A nanobody against a pyridoxamine 5'-phosphate oxidase family protein

The target is a pyridoxamine 5'-phosphate oxidase family protein from Intrasporangiaceae.

Target sequence: MSVKVELSELGEAMGHHDYAFLVCLGEERPHVLGVRPRLDGDRLLVDRIGSTATRLVGEHRGVTFVFPPREAGDRSLLVDGTVTDIGDGELVVTPEGAVLHRPA

Starting nanobody, numbered sequentially along the chain: QLQLVESGGGLVQAGGSLRLSCTASGSADWMGWFRQGPGKEREFVAVIITSSGNTYYVDSVKGRFTISRDNAKNTLYLQMNSLKSEDTAVYYCAAIRLTGSKWQYWGKGTRVTVSS

All structures and binding outcomes here are computed predictions, untested by experiment.

The first variant has leucine in place of the binder's Tyr56, and predicted binding is stronger. The tyrosine hydrogen-bonds to the backbone of target Ser51 and rests against target Thr54 and Ile86. Leucine gives up the bond but keeps the packing, and binder Asn54 gains contact with Ile86. A compact nonpolar side chain seems to suit this patch. This variant becomes the running best.

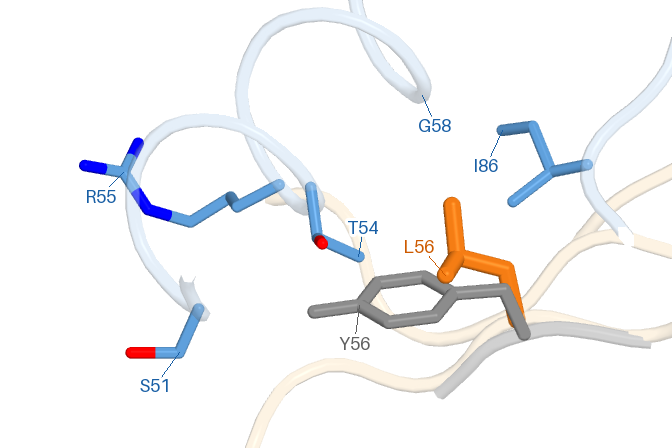
Leucine in place of Tyr56 near target Ser51, Thr54 and Ile86, with the old side chain gray, the new one orange and target residues blue. In every panel, a dashed line is a polar contact in that particular model; the text goes by what most predictions agree on, which may be fewer bonds.

Histidine in place of Asn54, together with glutamine in place of Leu56, is predicted to destabilize the complex. Histidine keeps the hydrogen bond to target Asp85 and adds one to the backbone of target Ile86, while glutamine still lies against target Thr54 and Ile86. These contacts show no obvious loss, though a polar amide may suit the patch less well than leucine. Neither edit is kept.

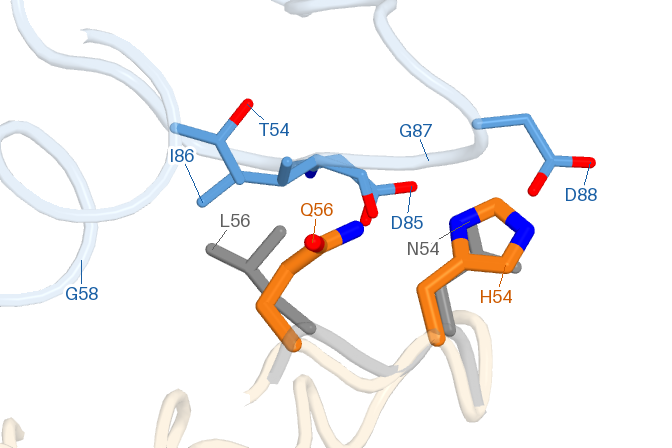
Histidine in place of Asn54 and glutamine in place of Leu56, with target Thr54, Asp85 and Ile86.

With threonine in place of Lys102 and leucine in place of Trp103, predicted binding is far weaker. In the running best, the lysine leans on target His60 and the tryptophan hydrogen-bonds to the backbone of target Gly58. Leucine's side chain cannot make that bond, which may matter, but the variant cannot be placed reliably on the target, so its contacts are unknown. Both edits are dropped.

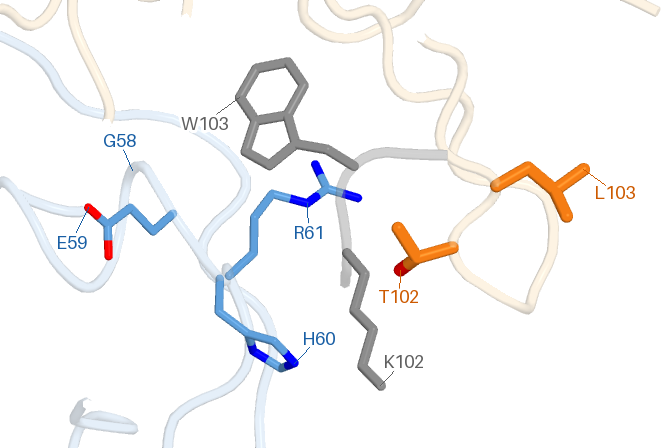
Threonine in place of Lys102 and leucine in place of Trp103, overlaid on the earlier pose near target Gly58, Glu59 and His60.

Tyrosine in place of Ser52 and glutamate in place of Thr99 are predicted to destabilize the complex greatly. The serine hydrogen-bonds to target Asp85, whereas the threonine only grazes target Arg61. No dependable bound structure emerges for the variant. A bulky ring may not fit where serine sits, but the glutamate could also be responsible. The running best is unchanged.

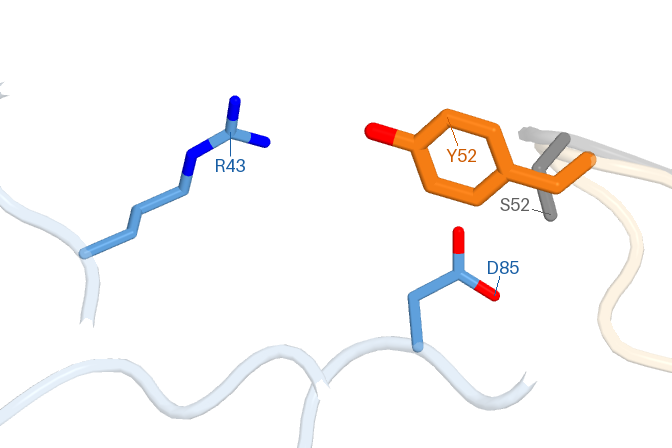
Tyrosine in place of Ser52, with target Arg43 and Asp85.

Glutamate in place of Ile96 makes predicted binding much weaker. Isoleucine packs against target Arg61. Glutamate does so too and adds a salt bridge, while binder Lys102 loses contact with target His60. A plausible reading is that the salt bridge does not repay the cost of taking a charged group partly out of water. Isoleucine stays.

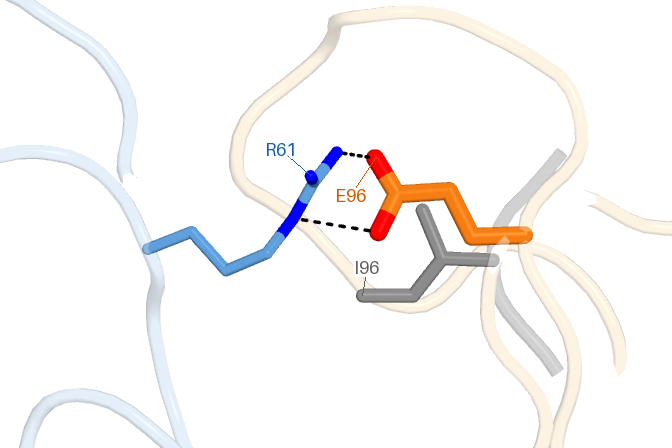
Glutamate in place of Ile96, with target Arg61.

Glycine in place of Leu98 and threonine in place of Ser101 are predicted to stabilize the complex. Leucine hardly reaches target Arg61, but glycine hydrogen-bonds to it through the backbone. Threonine keeps serine's backbone-to-backbone bond with Arg61 and adds packing against target His60, Arg61 and Gly62. Glycine's flexibility and threonine's extra methyl group may both help the loop settle, though their shares cannot be separated. Both edits enter the running best.

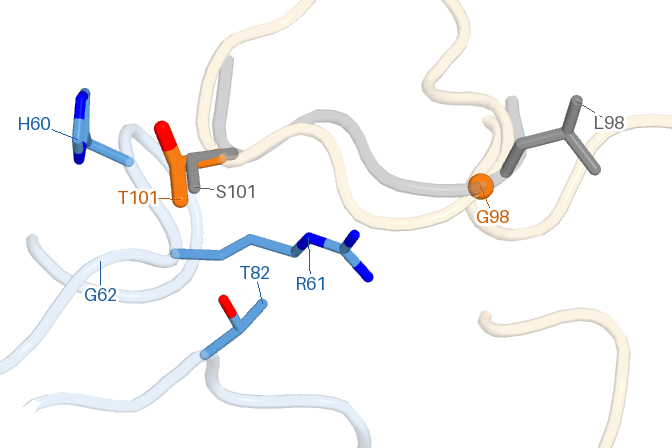
Glycine in place of Leu98 and threonine in place of Ser101, with target His60, Arg61, Gly62 and Thr82.

Predicted binding is weaker with leucine in place of Ile49. Either side chain lies against target Asp85 and Ile86, and the variant even gains contacts, between binder Phe34 and target Glu59 and between binder Thr101 and target Thr82. The contacts do not explain the result, although isoleucine's branching may fit better here. The edit is set aside.

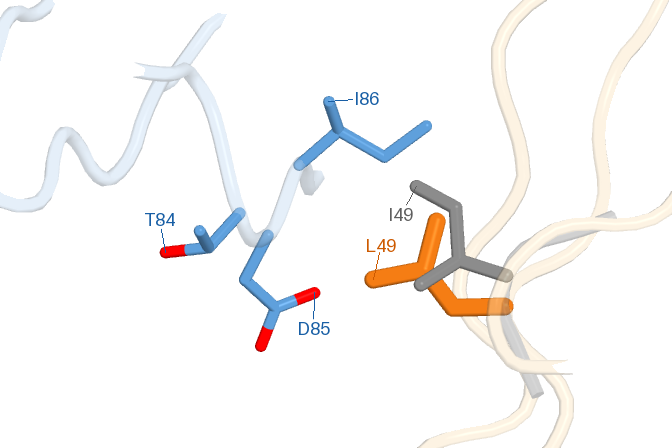
Leucine in place of Ile49, with target Thr84, Asp85 and Ile86.

The next variant carries serine in place of Gly100 and tyrosine in place of Trp103, and its predicted binding is stronger. Serine preserves the backbone hydrogen bond to target Arg61. Tyrosine, like tryptophan, bonds to the backbone of target Gly58 and rests on target Glu59. Elsewhere, binder Phe34 gains contact with Glu59 and binder Ile49 loses contact with target Ile86. The smaller ring may fit more comfortably, or serine may steady the loop. The pair is carried forward in the running best.

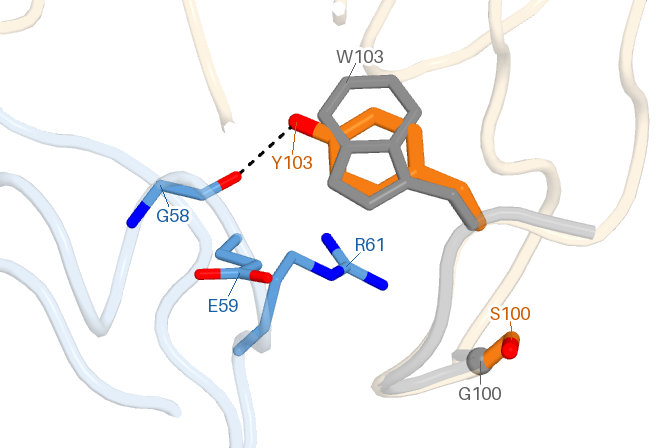
Serine in place of Gly100 and tyrosine in place of Trp103, with target Gly58, Glu59 and Arg61.

Glutamate in place of Ser52, combined with asparagine in place of Leu56, is predicted to destabilize the complex severely. Serine's hydrogen bond to target Asp85 gives way to a negative charge beside that aspartate. Asparagine still touches target Thr54 and Ile86, but binder Asn54 loses its hold on Ile86 and binder Trp30 loses its bond to the backbone of target Thr84. Binder Glu41 also comes near target Glu27. Charge repulsion probably contributes, and neither edit is retained.

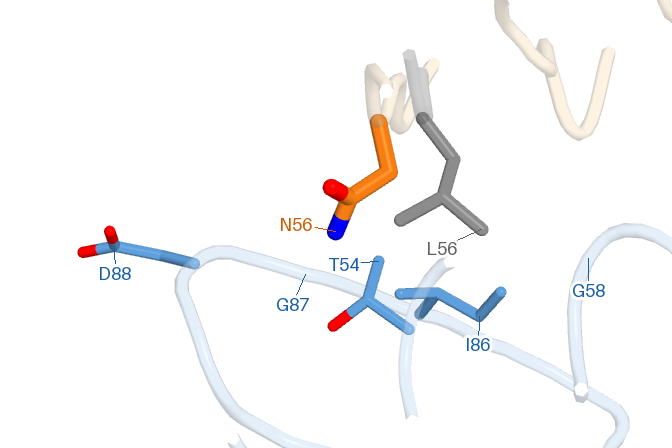
Asparagine in place of Leu56, with target Thr54, Gly58 and Ile86.

With aspartate in place of Ile96, predicted binding is far weaker. Like glutamate, aspartate packs against target Arg61 and forms a salt bridge with it. However, the backbone bond from binder Gly98 to that arginine disappears, as does the bond from binder Trp30 to target Thr84. Both acids thus fare poorly beside an opposite charge, perhaps in part because they disturb its other partners. Isoleucine remains.

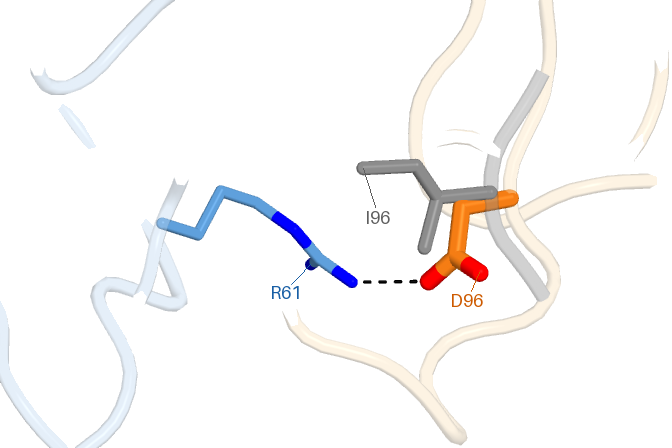
Aspartate in place of Ile96, with target Arg61.

Aspartate in place of Thr99 and asparagine in place of Tyr103 give much weaker predicted binding. The threonine only skims the target, while the tyrosine holds target Gly58 and Glu59. Losing the ring therefore looks the likelier cause, but the variant's placement is too uncertain to read new contacts from. The running best stands.

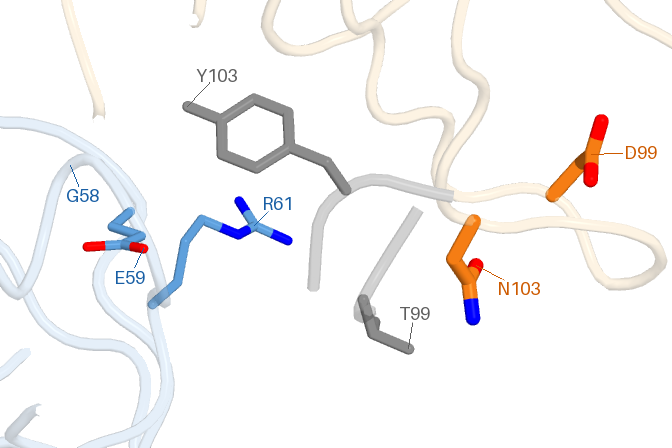
Aspartate in place of Thr99 and asparagine in place of Tyr103, overlaid on the earlier pose near target Gly58, Glu59 and Arg61.

A variant with serine in place of Lys102 and histidine in place of Tyr103 has weaker predicted binding. Serine exchanges lysine's packing against target His60 for a hydrogen bond. Histidine scarcely meets target Gly58 and Glu59, suggesting that it is too short to do tyrosine's job. The bonds from binder Trp30 to target Thr84 and from binder Asp59 to target Ser51 also vanish. These edits are not kept.

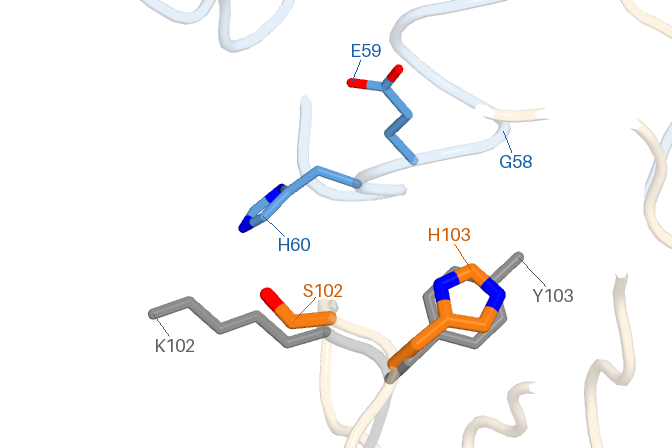
Serine in place of Lys102 and histidine in place of Tyr103, with target Gly58, Glu59 and His60.

Proline in place of Ile96 and arginine in place of Tyr103 are predicted to destabilize the complex greatly. The edits remove both the isoleucine against target Arg61 and the ring against target Glu59, and no trustworthy pose shows what replaces those contacts. Proline may distort the base of the binding loop, and flexible arginine may be a poor substitute for a ring. Both are discarded.

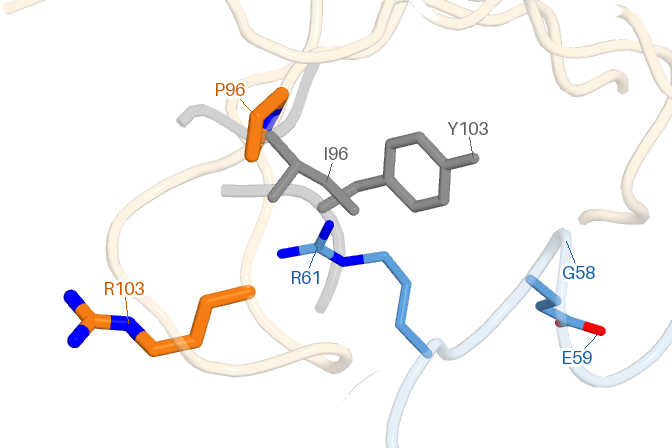
Proline in place of Ile96 and arginine in place of Tyr103, overlaid on the earlier pose near target Gly58, Glu59 and Arg61.

Glycine in place of Ile96 weakens predicted binding. With no side chain to lay against target Arg61, the position makes no lasting target contact. Binder Gly98 also loses its bond to Arg61, and binder Trp30 its bond to target Thr84. The penalty is smaller than with either acid, so an empty space here appears less costly than a negative charge. The running best keeps isoleucine.

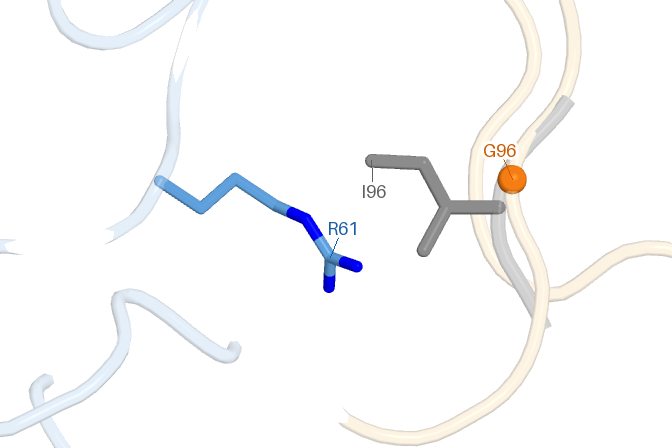
Glycine in place of Ile96, with target Arg61.

Predicted binding is far weaker with glutamine in place of Ile96 and tryptophan in place of Tyr103. Glutamine keeps the packing against target Arg61 and adds a hydrogen bond. Tryptophan bonds to the backbone of target Gly58 and Glu59, but lacks tyrosine's packing on the latter. These contacts do not account for so large a drop, though it fits the idea that polar groups are costly at binder position 96. Neither edit goes forward.

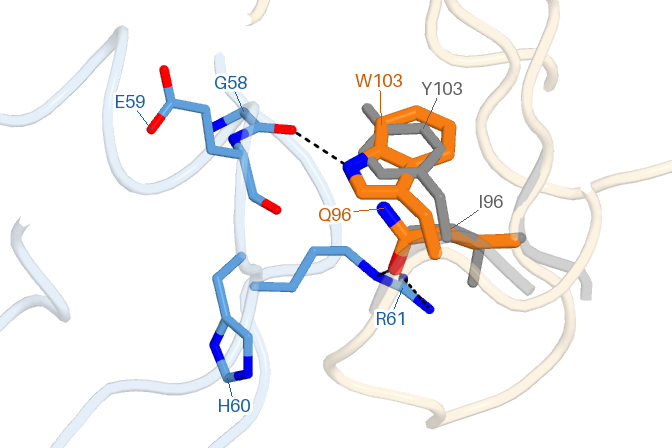
Glutamine in place of Ile96 and tryptophan in place of Tyr103, with target Gly58, Glu59 and Arg61.

Tyrosine in place of Trp30, paired with glutamate in place of Asn54, is predicted to destabilize the complex severely. The tryptophan covers target Arg61, Val83 and Thr84 and bonds to the Thr84 backbone, while the asparagine bonds to target Asp85 and the Ile86 backbone. The variant has no reliable bound arrangement. A smaller ring, a negative charge near Asp85, or both could explain this, and the pair is dropped.

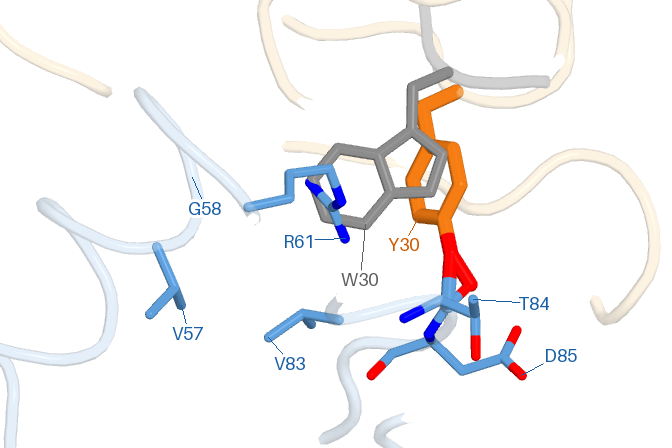
Tyrosine in place of Trp30, with target Arg61, Val83 and Thr84.

With alanine in place of Ile96 and tryptophan in place of Tyr103, predicted binding is weaker. Alanine only brushes target Arg61, and tryptophan keeps the bond to target Gly58 without the packing on target Glu59. Binder Thr101 loses contacts with target His60 and Arg61, and binder Phe44 leaves target Arg55. The drop is milder than when glutamine accompanies the same tryptophan, again suggesting that polarity at position 96 costs more than small size. The running best is unchanged.

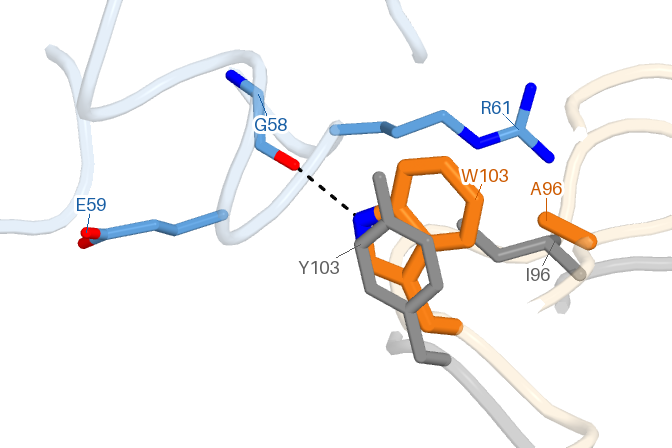
Alanine in place of Ile96 and tryptophan in place of Tyr103, with target Gly58, Glu59 and Arg61.

Methionine in place of Ile96 and aspartate in place of Thr99 are predicted to destabilize the complex. Methionine still packs against target Arg61, and aspartate, like threonine, stays at the fringe of the interface. Binder Trp30 and Asn54 lose their bonds to the target backbone at Thr84 and Ile86. Since Asp99 allows a bound pose here, the earlier loss of one more likely reflects its partner edit, Asn103. Neither edit is adopted.

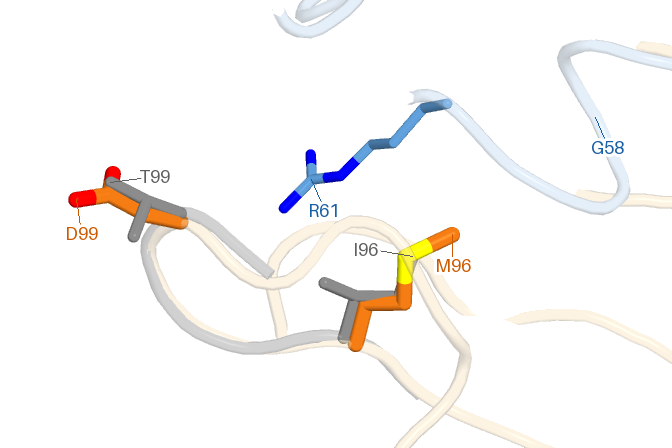
Methionine in place of Ile96 and aspartate in place of Thr99, with target Gly58 and Arg61.

Aspartate in place of Asn54 gives weaker predicted binding. Packing against target Ile86 survives, but the hydrogen bonds to its backbone and to target Asp85 are lost, and a negative charge now sits near Asp85. The two side chains are almost the same shape, which points to the charge and the missing hydrogen-bond donor as the cause. Asparagine is kept.

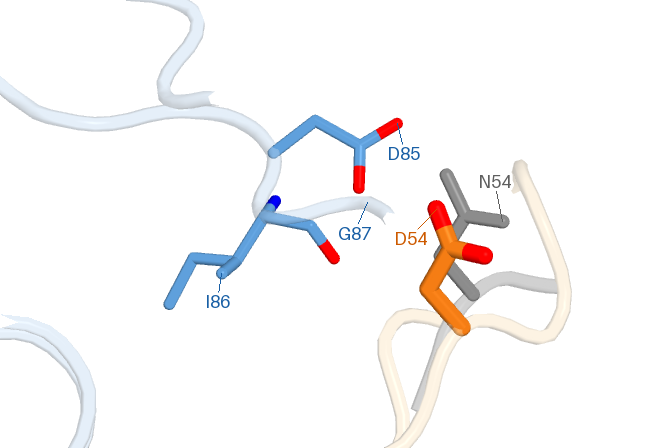
Aspartate in place of Asn54, with target Asp85, Ile86 and Gly87.

The best design overall has leucine in place of Tyr56, glycine in place of Leu98, serine in place of Gly100, threonine in place of Ser101 and tyrosine in place of Trp103. Its interface is modelled with confidence, and its predicted binding is far stronger than that of the starting nanobody.

Its sequence: QLQLVESGGGLVQAGGSLRLSCTASGSADWMGWFRQGPGKEREFVAVIITSSGNTLYVDSVKGRFTISRDNAKNTLYLQMNSLKSEDTAVYYCAAIRGTSTKYQYWGKGTRVTVSS

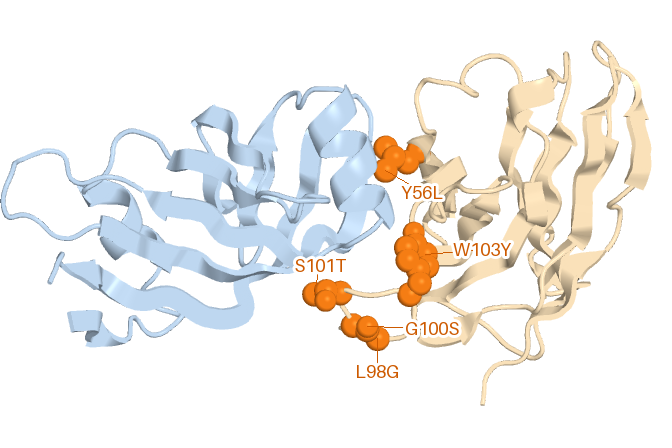
The whole final complex, with the target pale blue, the binder pale orange and side chains that differ from the start as orange spheres.

Around target Arg61, the predictions favor nonpolar packing and backbone hydrogen bonds. Binder Trp30 and Ile96 supply the packing, and Gly98, Ser100 and Thr101 the bonds, although those loop residues are tested only in paired edits. Beside target Gly58 and Glu59, they favor a long aromatic hydrogen-bond donor at binder position 103, with tyrosine in the best design. Along target Asp85 and Ile86, they favor small neutral donors at binder positions 52 and 54, isoleucine at 49 and a compact nonpolar residue such as leucine at 56.

The predictions argue against acids facing target Asp85, against shortening or removing the aromatic side chain at binder position 103, and against shrinking binder Ile96. They weigh especially heavily against an acid at that position, even when it forms a salt bridge with target Arg61.